# Designing a minibinder against a lipocalin-like protein from Hydrotalea

Target sequence: MKYVLFIVLAVFIAIGCKKNDSVNYTAAIVGNWRYQNSQIDTLNSAGKLYNSHTVYDTALVTNFADSLQFTANDTAYYILGGRTTYTTYKVTNNQLSLMGSTDTARLLITQLNTVSLQLKINTNNLTINYYANFVKY

Starting binder, 84 residues: GHHFGMEPPEVTNDFVYTTKAGQELNVLVVRLPSRPGISFKVIFAHDVDDEDDNFSVEMVLPRSATLDEIKERAAEEVERKLAQ

This is the structural model for those sequences.
């Protein structure tokens, strides 16, 4: 199989020192993040945005983490159900892995900058994209 | 992630509904994260590929609602929306 585009990009990555094409999410995710809302995008059969719904009720409805903290030494802290929980985490490119004792949750980082973190949450349906949005504090 | 809390949103029903006026509509029902009942987004369109030809309404059902009850109620909400 020919990887013409990947081969060109891989050569530049191996030779150049470009942070932007790999975005150092490992360094950028370190910090404290407060939950803002969730977004549910429903796609049509052509893969286009068909409907979007935003959920603002954070703590009770979803039991979703009110806040996340990622430390520089591979520990993620988060509040779930009123309890502080922790796990080891790893960022590989744009994948965040939360490695618990019995399973590993894998989430895609779909936005990460100095103020915003967006995580794509896996669903059981390819026509639904489910995101959690956080702001840095 | 899924271990952060509640069930992710999902499609509960995907069907063609023939309205009282004889129109065939594509109806998609998406369960939303909510409490205390279960909220659903009912999305319907004549042509799902036409971005400008879809409508949505929300409905709330008891947690005990079956898939058939969700479908029947979604059809009722479609008719109510069309009558506006």

The site on this lipocalin-like protein combines strands and loops. Its strand residues include Ile40, Thr42, the stretch from Tyr50 to Val55, Tyr78, Leu98 and Tyr130, while its loops contribute Thr58 to Phe64 and Ile121 to Asn125.

All structures here, and all verdicts on whether binding rises, falls or holds steady, come from computation rather than measurement. Each step makes replacements in the binder and compares the result with the template, the best design up to that point. The starting binder is the first template.

## Step 1. I43G

What does I43G, in the binder's third strand, do to binding?

Prediction: The variant is predicted to bind far worse and is dropped. Ile43 rests against the target's Thr42, Tyr50 and Asn51, whereas the glycine variant has no reliable placement on the target. Glycine removes the side chain and favors strands poorly, so both packing and strand stability may suffer.

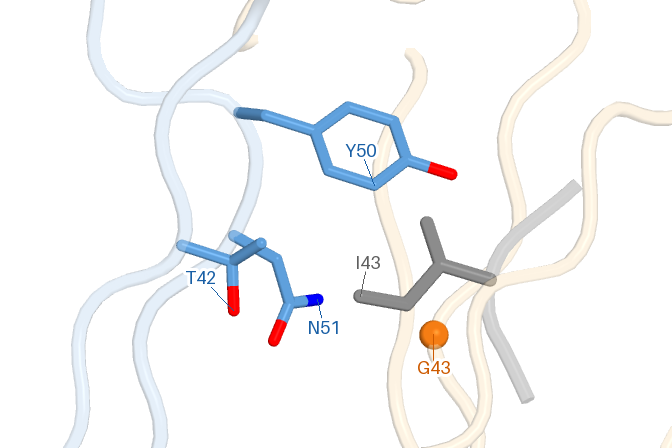
I43G beside target Thr42, Tyr50 and Asn51, with the old side chain in gray, the new residue in orange and the target's residues in blue. The close-ups each come from a single predicted structure, whose polar contacts are dashed; the discussion ignores those that don't recur across predictions.

## Step 2. M6K

How does the binder respond to M6K, in its N-terminal loop?

Prediction: The replacement is computed to be highly unfavorable, and the template stays. Met6 lies against the target's Val61; with lysine, the position of the binder becomes uncertain. Both side chains are long and flexible, but lysine ends in a charge, which probably suits this nonpolar contact badly.

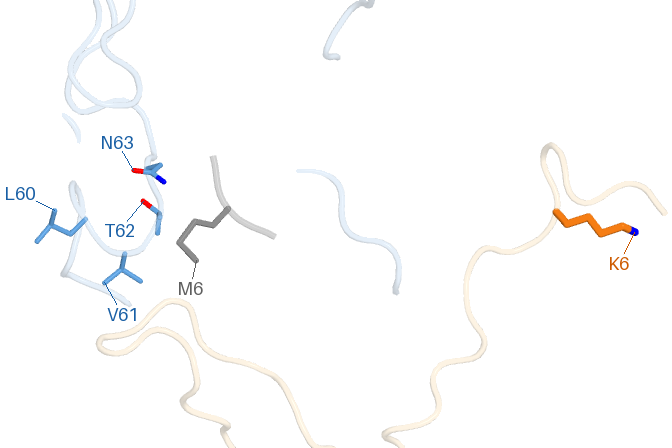
M6K overlaid on the template's pose, near target Leu60, Val61, Thr62 and Asn63.

## Step 3. L28K + E58L

What follows from L28K + E58L, in the second and fourth strands?

Prediction: This variant is expected to be a much weaker binder and is set aside. In the template, Leu28 only grazes the target's Thr42, and Glu58 hydrogen-bonds to the target's His53. No dependable complex emerges for the variant. Leucine cannot make that hydrogen bond, but the new charge at position 28 could also be responsible.

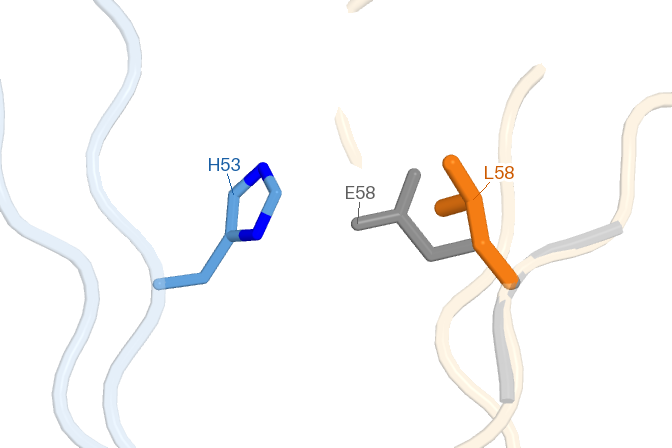
E58L overlaid on the template's pose, beside target His53.

## Step 4. G5N + L32Q

How do two loop replacements, G5N + L32Q, fare together?

Prediction: The pair is computed to be strongly unfavorable and is not kept. Gly5 brushes the target's Asn63 and Leu80, while Leu32 leans on its His53. The variant cannot be placed with confidence. Asparagine may restrict a turn that glycine allows, or glutamine may pack less well than leucine; this step cannot separate the two.

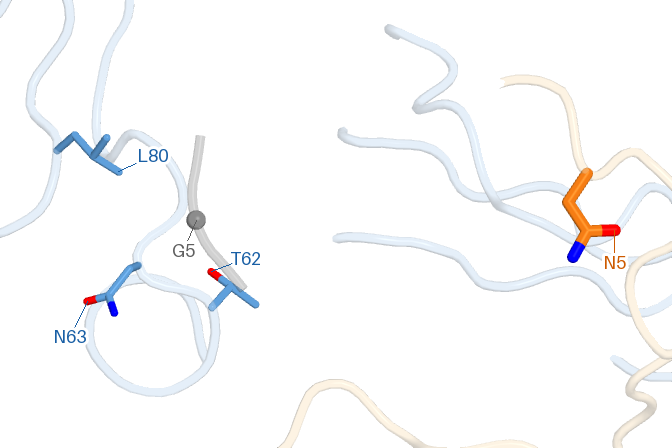
G5N overlaid on the template's pose, near target Thr62, Asn63 and Leu80.

## Step 5. H3L

What is the effect of H3L, near the binder's N-terminus?

Prediction: The variant is predicted to bind far better and becomes the template. His3 makes only glancing contact with the target's Tyr78 and Leu80, whereas Leu3 settles against Tyr78 and Leu98. An aliphatic side chain plausibly suits this hydrophobic patch better than a polar ring.

The binder also shifts. Its Leu32 gains contact with the target's Tyr130, and the backbones of its Pro33 and Ser34 hydrogen-bond to Thr62. In exchange, binder Phe4 leaves the target's Leu68 and Leu107, and Pro9 leaves Ile40. The benefit may therefore arise partly from the new arrangement.

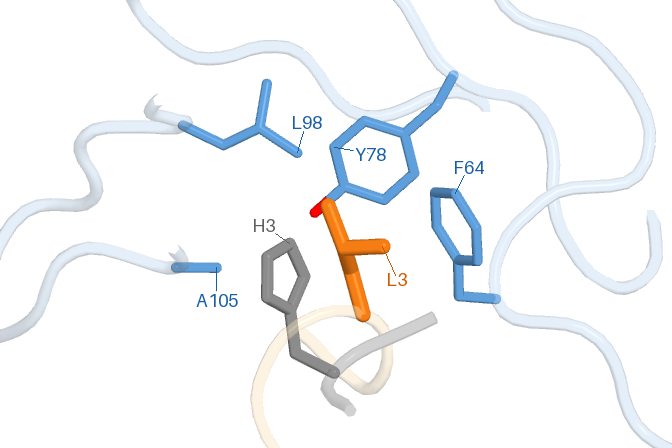
H3L among target Phe64, Tyr78, Leu98 and Ala105.

## Step 6. E51Q + E58P

What happens with E51Q + E58P, in a loop and the fourth strand?

Prediction: A much weaker binder is expected, so the template remains the H3L design. Glu51 packs against and hydrogen-bonds to the target's Asn44, and Glu58 does the same with His53. The variant adopts a different pose, in which Gln51 bonds to the backbone of target Ser52 and Pro58 has no lasting contact. Proline lacks a backbone NH and may disturb the strand, though either replacement could contribute.

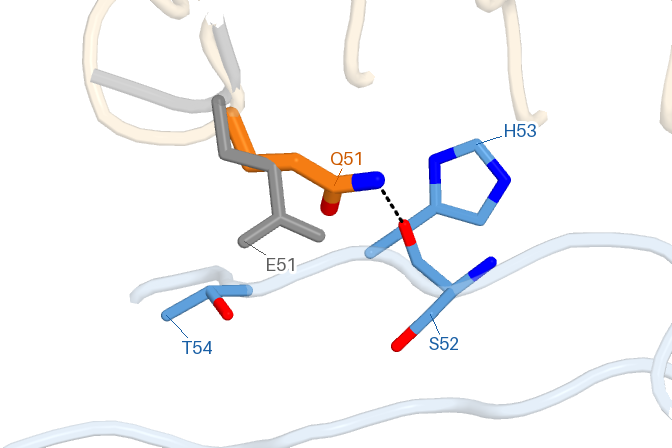
E51Q near target Ser52, His53 and Thr54, with the old binder overlaid on the new pose.

## Step 7. R35H + F40Y

How does R35H + F40Y, in a loop and the third strand, compare with the template?

Prediction: It is predicted to bind much worse and is discarded. Arg35 hydrogen-bonds to the backbone of target Ala59, and both pairs backbones with and packs on Leu60. Phe40 covers the target's Val55, Leu60 and Val61. After the change, His35 merely skims Ala59 and Tyr40 has no steady partner.

The binder shifts and loses its bonds to the target's Thr62, although Phe4 and Pro9 regain some packing. Histidine's shorter reach and tyrosine's hydroxyl on a nonpolar surface are both possible causes.

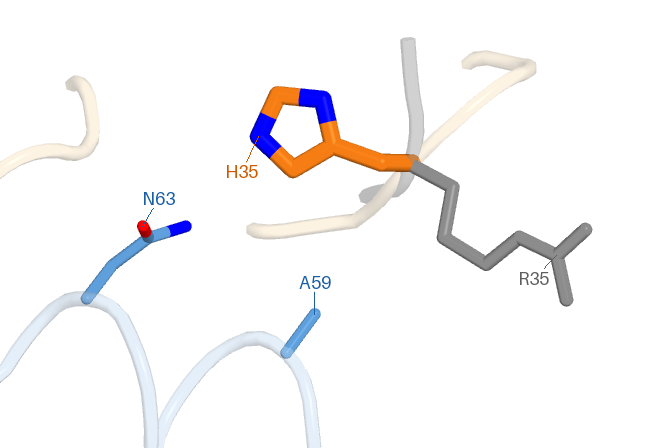
R35H near target Ala59 and Asn63, with the old binder overlaid on the new pose.

## Step 8. F4L + D53N

What comes of F4L + D53N, both in binder loops?

Prediction: The combination is computed to be favorable, and the new template carries H3L + F4L + D53N. Phe4 contacts the target's Leu98 and Ala105, while Leu4 fits against Phe64, Ala105 and Leu107. Position 53 makes no persistent contact before or after. Elsewhere, binder Leu3 gains the target's Gly100 and Phe44 gains Ser52, while Asn54 loses a hydrogen bond to Asn51.

The smaller leucine may fit the hydrophobic patch more closely, but removing the charge of Asp53 could also matter.

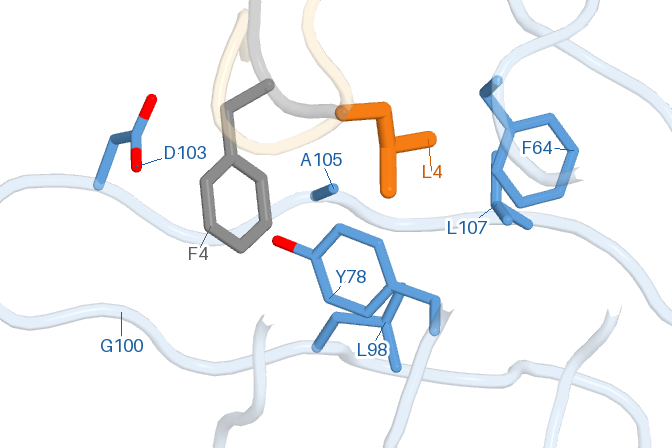
F4L among target Phe64, Tyr78, Leu98, Gly100, Asp103, Ala105 and Leu107.

## Step 9. P8E + F40L

Where does P8E + F40L, in the N-terminal loop and third strand, leave the design?

Prediction: The variant is expected to be a far weaker binder, and neither replacement is retained. Pro8 lightly touches the target's Asn122, Thr123 and Asn124, and Phe40 sits on Val55, Leu60 and Val61. No trustworthy pose is found for the variant. A looser loop, reduced hydrophobic cover or both could account for this.

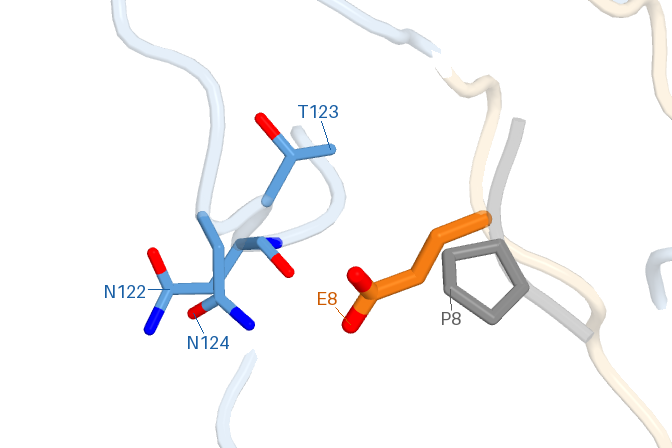
P8E beside target Asn122, Thr123 and Asn124.

## Step 10. F40L

What does F40L do alone?

Prediction: It is computed to be very unfavorable, leaving the template unchanged. Where Phe40 spans the target's Val55, Leu60 and Val61, leucine yields no convincing complex. This replacement is therefore enough to produce a loss like that in step 9. Leucine is hydrophobic too, so the ring's size and flat shape appear to matter.

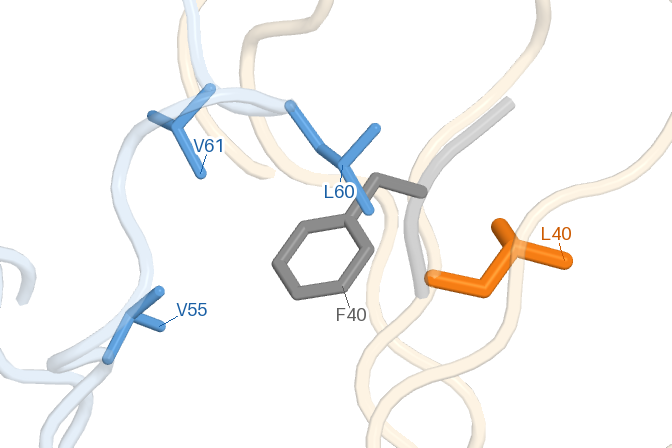
F40L overlaid on the template's pose, beside target Val55, Leu60 and Val61.

## Step 11. S34Q

How does S34Q, in the loop before the third strand, affect the complex?

Prediction: The variant is predicted to bind worse and is not adopted. Ser34 hydrogen-bonds through its backbone to the target's Thr62, whereas Gln34 bonds to Thr58. The neighboring Arg35 loses both its backbone pairing and its packing with target Leu60. The longer side chain seems to gain its bond at the expense of the loop's close fit.

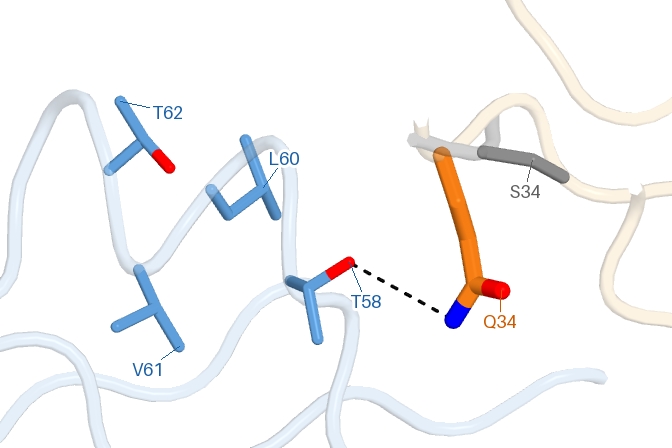
S34Q near target Thr58, Leu60, Val61 and Thr62.

## Step 12. P8E + N26H

What results when P8E is combined with N26H, in the second strand?

Prediction: The pair is computed to be unfavorable, so the template stands. Glu8, like proline, only brushes the target's Asn122 to Asn124, and position 26 has no stable contact in either form. Binder Leu4 trades the target's Ala105 for Tyr78, Met6 loses Asn63, and Phe44 loses Ser52. Contacts at the replaced positions do not explain the result.

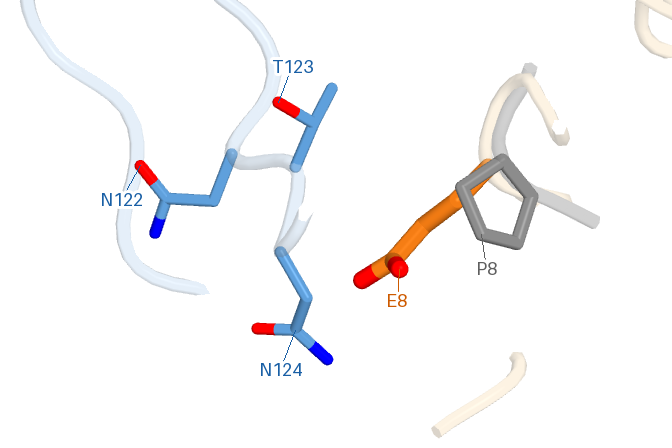
P8E alongside target Asn122, Thr123 and Asn124.

## Step 13. P8E + A21S

And how does P8E fare with the loop replacement A21S?

Prediction: This design is expected to be a weaker binder and is passed over. Glu8 now packs on the target's Thr123 and Asn124 and hydrogen-bonds to the side chain and backbone of Asn124. Neither Ala21 nor Ser21 engages the target steadily. However, binder Leu3 loses its backbone bond to Tyr78 and its contact with Gly100.

Proline's rigidity may help position the N-terminal loop, which would fit all the P8E variants, although that replacement is never tested alone.

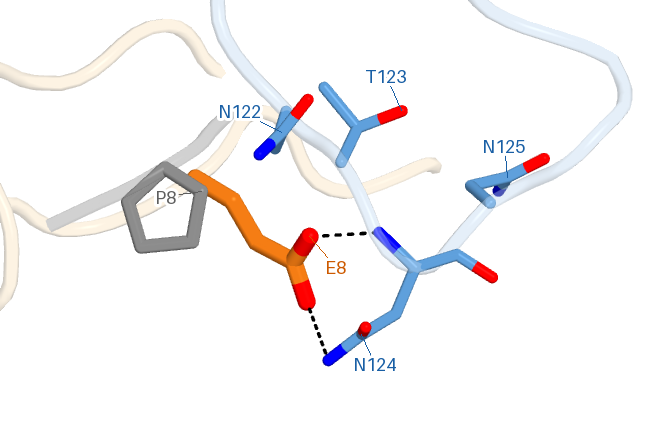
P8E beside target Asn122, Thr123, Asn124 and Asn125.

## Step 14. L32F

What is the outcome of L32F, in the loop after the second strand?

Prediction: The variant is predicted to bind worse, and Leu32 stays. Leucine contacts the target's Ile40, while phenylalanine reaches Ile40, Val55, Val61 and Tyr130. Binder Leu3 also gains the target's Met99. These added contacts do not account for the decline. The ring might be strained in this space, and touching more of the target need not mean fitting it better.

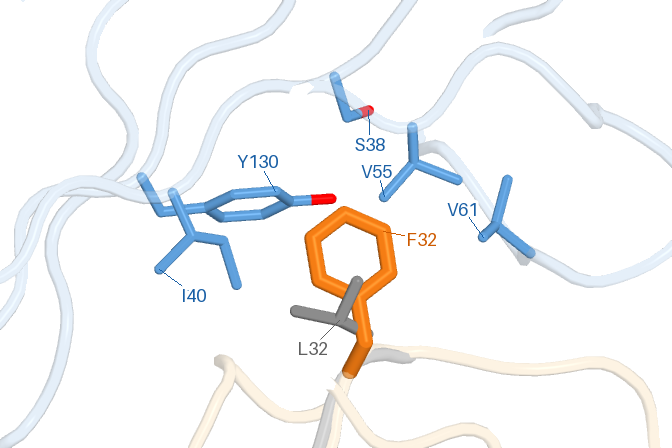
L32F among target Ser38, Ile40, Val55, Val61 and Tyr130.

## Step 15. M6K

What does M6K do in the current template?

Prediction: A far weaker binder is expected, and methionine is kept. Met6 now nestles against the target's Asn63, Phe64 and Ile121, whereas Lys6 just grazes Asn63. The binder shifts: Leu3 loses the target's Gly100 and its bond to Tyr78, and Leu4 loses Ala105, though Pro9 and Leu32 find other packing. As in step 2, a charge appears poorly suited to a position with nonpolar partners.

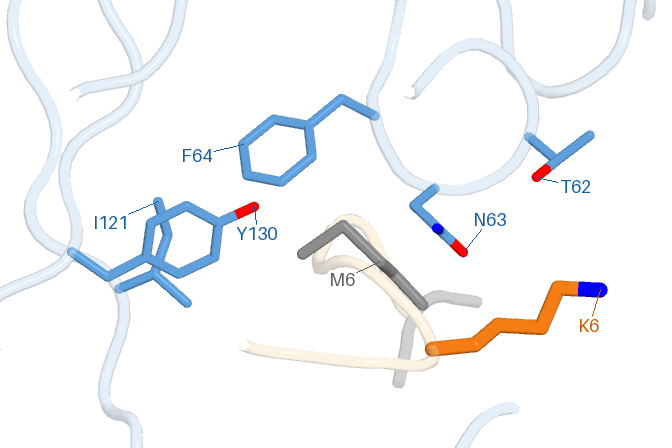
M6K near target Thr62, Asn63, Phe64, Ile121 and Tyr130.

## Step 16. N26H + F40L

How do N26H + F40L behave together?

Prediction: Together they are computed to be unfavorable and are not carried forward. Position 26 again makes no steady contact. Leu40 scarcely reaches the target's Val55 and no longer packs on Leu60 or Val61. Binder Pro33 loses its backbone bond with Thr62, Phe44 loses Ser52 and Glu51 loses Tyr50, while Asn54 gains a bond to Asn51.

Leucine again seems too small for the patch. Why the penalty is milder than for F40L alone is unclear from the contacts.

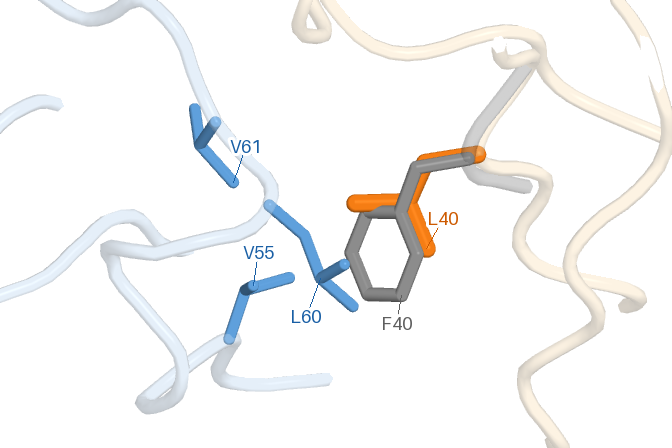
F40L beside target Val55, Leu60 and Val61.

## Step 17. F44N + H46S

What does F44N + H46S, along the third strand, do to the design?

Prediction: The variant is predicted to bind far worse, so the template is retained. Phe44 lies among the target's Ile40, Thr42, Asn51, Ser52 and His53, and His46 rests on Tyr50. With smaller polar residues in place of both rings, the complex cannot be modelled reliably. Lost packing is the likely reason, but each replacement's share is unknown.

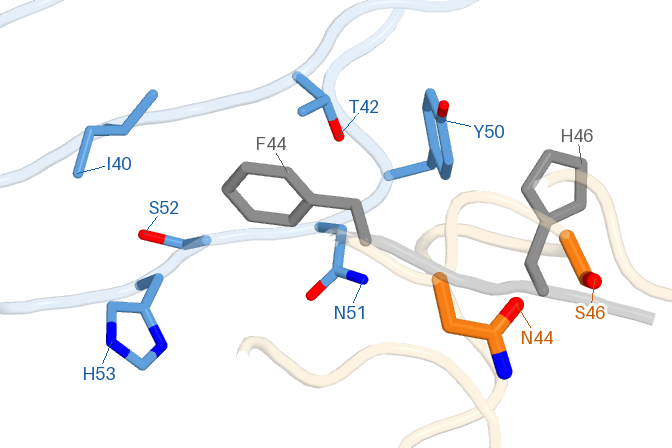
F44N + H46S overlaid on the template's pose, with target Ile40, Thr42, Tyr50, Asn51, Ser52 and His53.

## Step 18. F40I + V42A

What is the effect of F40I + V42A, also in the third strand?

Prediction: The pair is computed to be strongly unfavorable and is dropped. Ile40 keeps the target's Leu60 and Val61 but gives up Val55. Val42 packs on the target's His53, whereas Ala42 only skims His53 and Ile40. Binder Leu4 also loses Ala105. Both replacements shrink side chains and probably leave the interface underfilled.

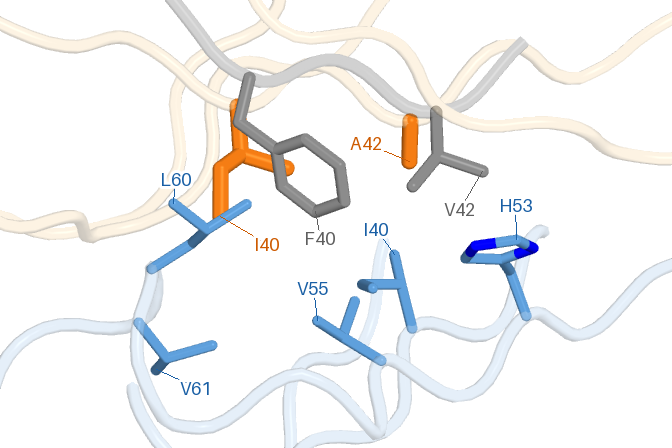
F40I + V42A near target Ile40, His53, Val55, Leu60 and Val61.

## The final design and what the target favors

The best design comes from step 8 and carries H3L + F4L + D53N. It is predicted to bind far better than the starting binder, with a confidently modelled interface.

Final sequence: GHLLGMEPPEVTNDFVYTTKAGQELNVLVVRLPSRPGISFKVIFAHDVDDEDNNFSVEMVLPRSATLDEIKERAAEEVERKLAQ

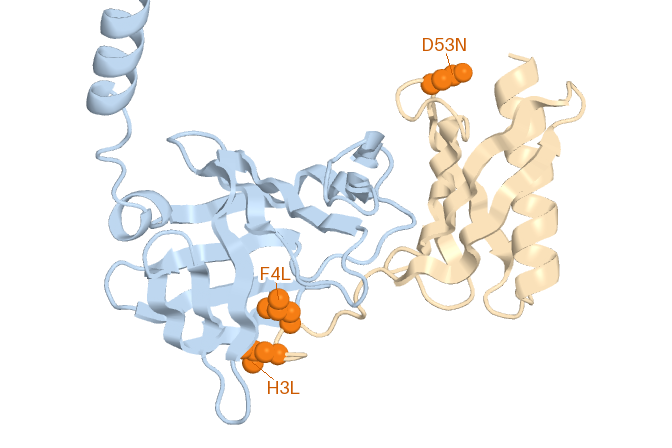
The whole final complex, with the target in pale blue, the binder in pale orange and the side chains that differ from the start as orange spheres.

The predictions favor a nonpolar N-terminal segment against the target's Phe64, Leu98, Ala105, Leu107 and Ile121. Leucine at binder position 3 has the clearest support, since it is tested alone. Leucine at 4 is favored in combination with D53N, and methionine at 6 is preferred to lysine in both templates tested.

At position 40, the models favor phenylalanine across the target's Val55, Leu60 and Val61; every variant with leucine, isoleucine or tyrosine there fares worse. The preceding loop does best with Leu32 and a small Ser34, which preserve a fit that includes backbone hydrogen bonds to the target's Leu60 and Thr62.

Paired replacements more tentatively support keeping Pro8 and Arg35, the packing of Val42, Phe44 and His46 along the target's Tyr50 to His53, and the hydrogen bonds from Glu51 to Asn44 and Glu58 to His53. Ile43 matters in the starting pose but is not among the final contacts.

Overall, the predictions argue against a charge at position 6, smaller side chains on the third strand's contact face, and bulkier ones at 32 or 34, even when they offer new contacts.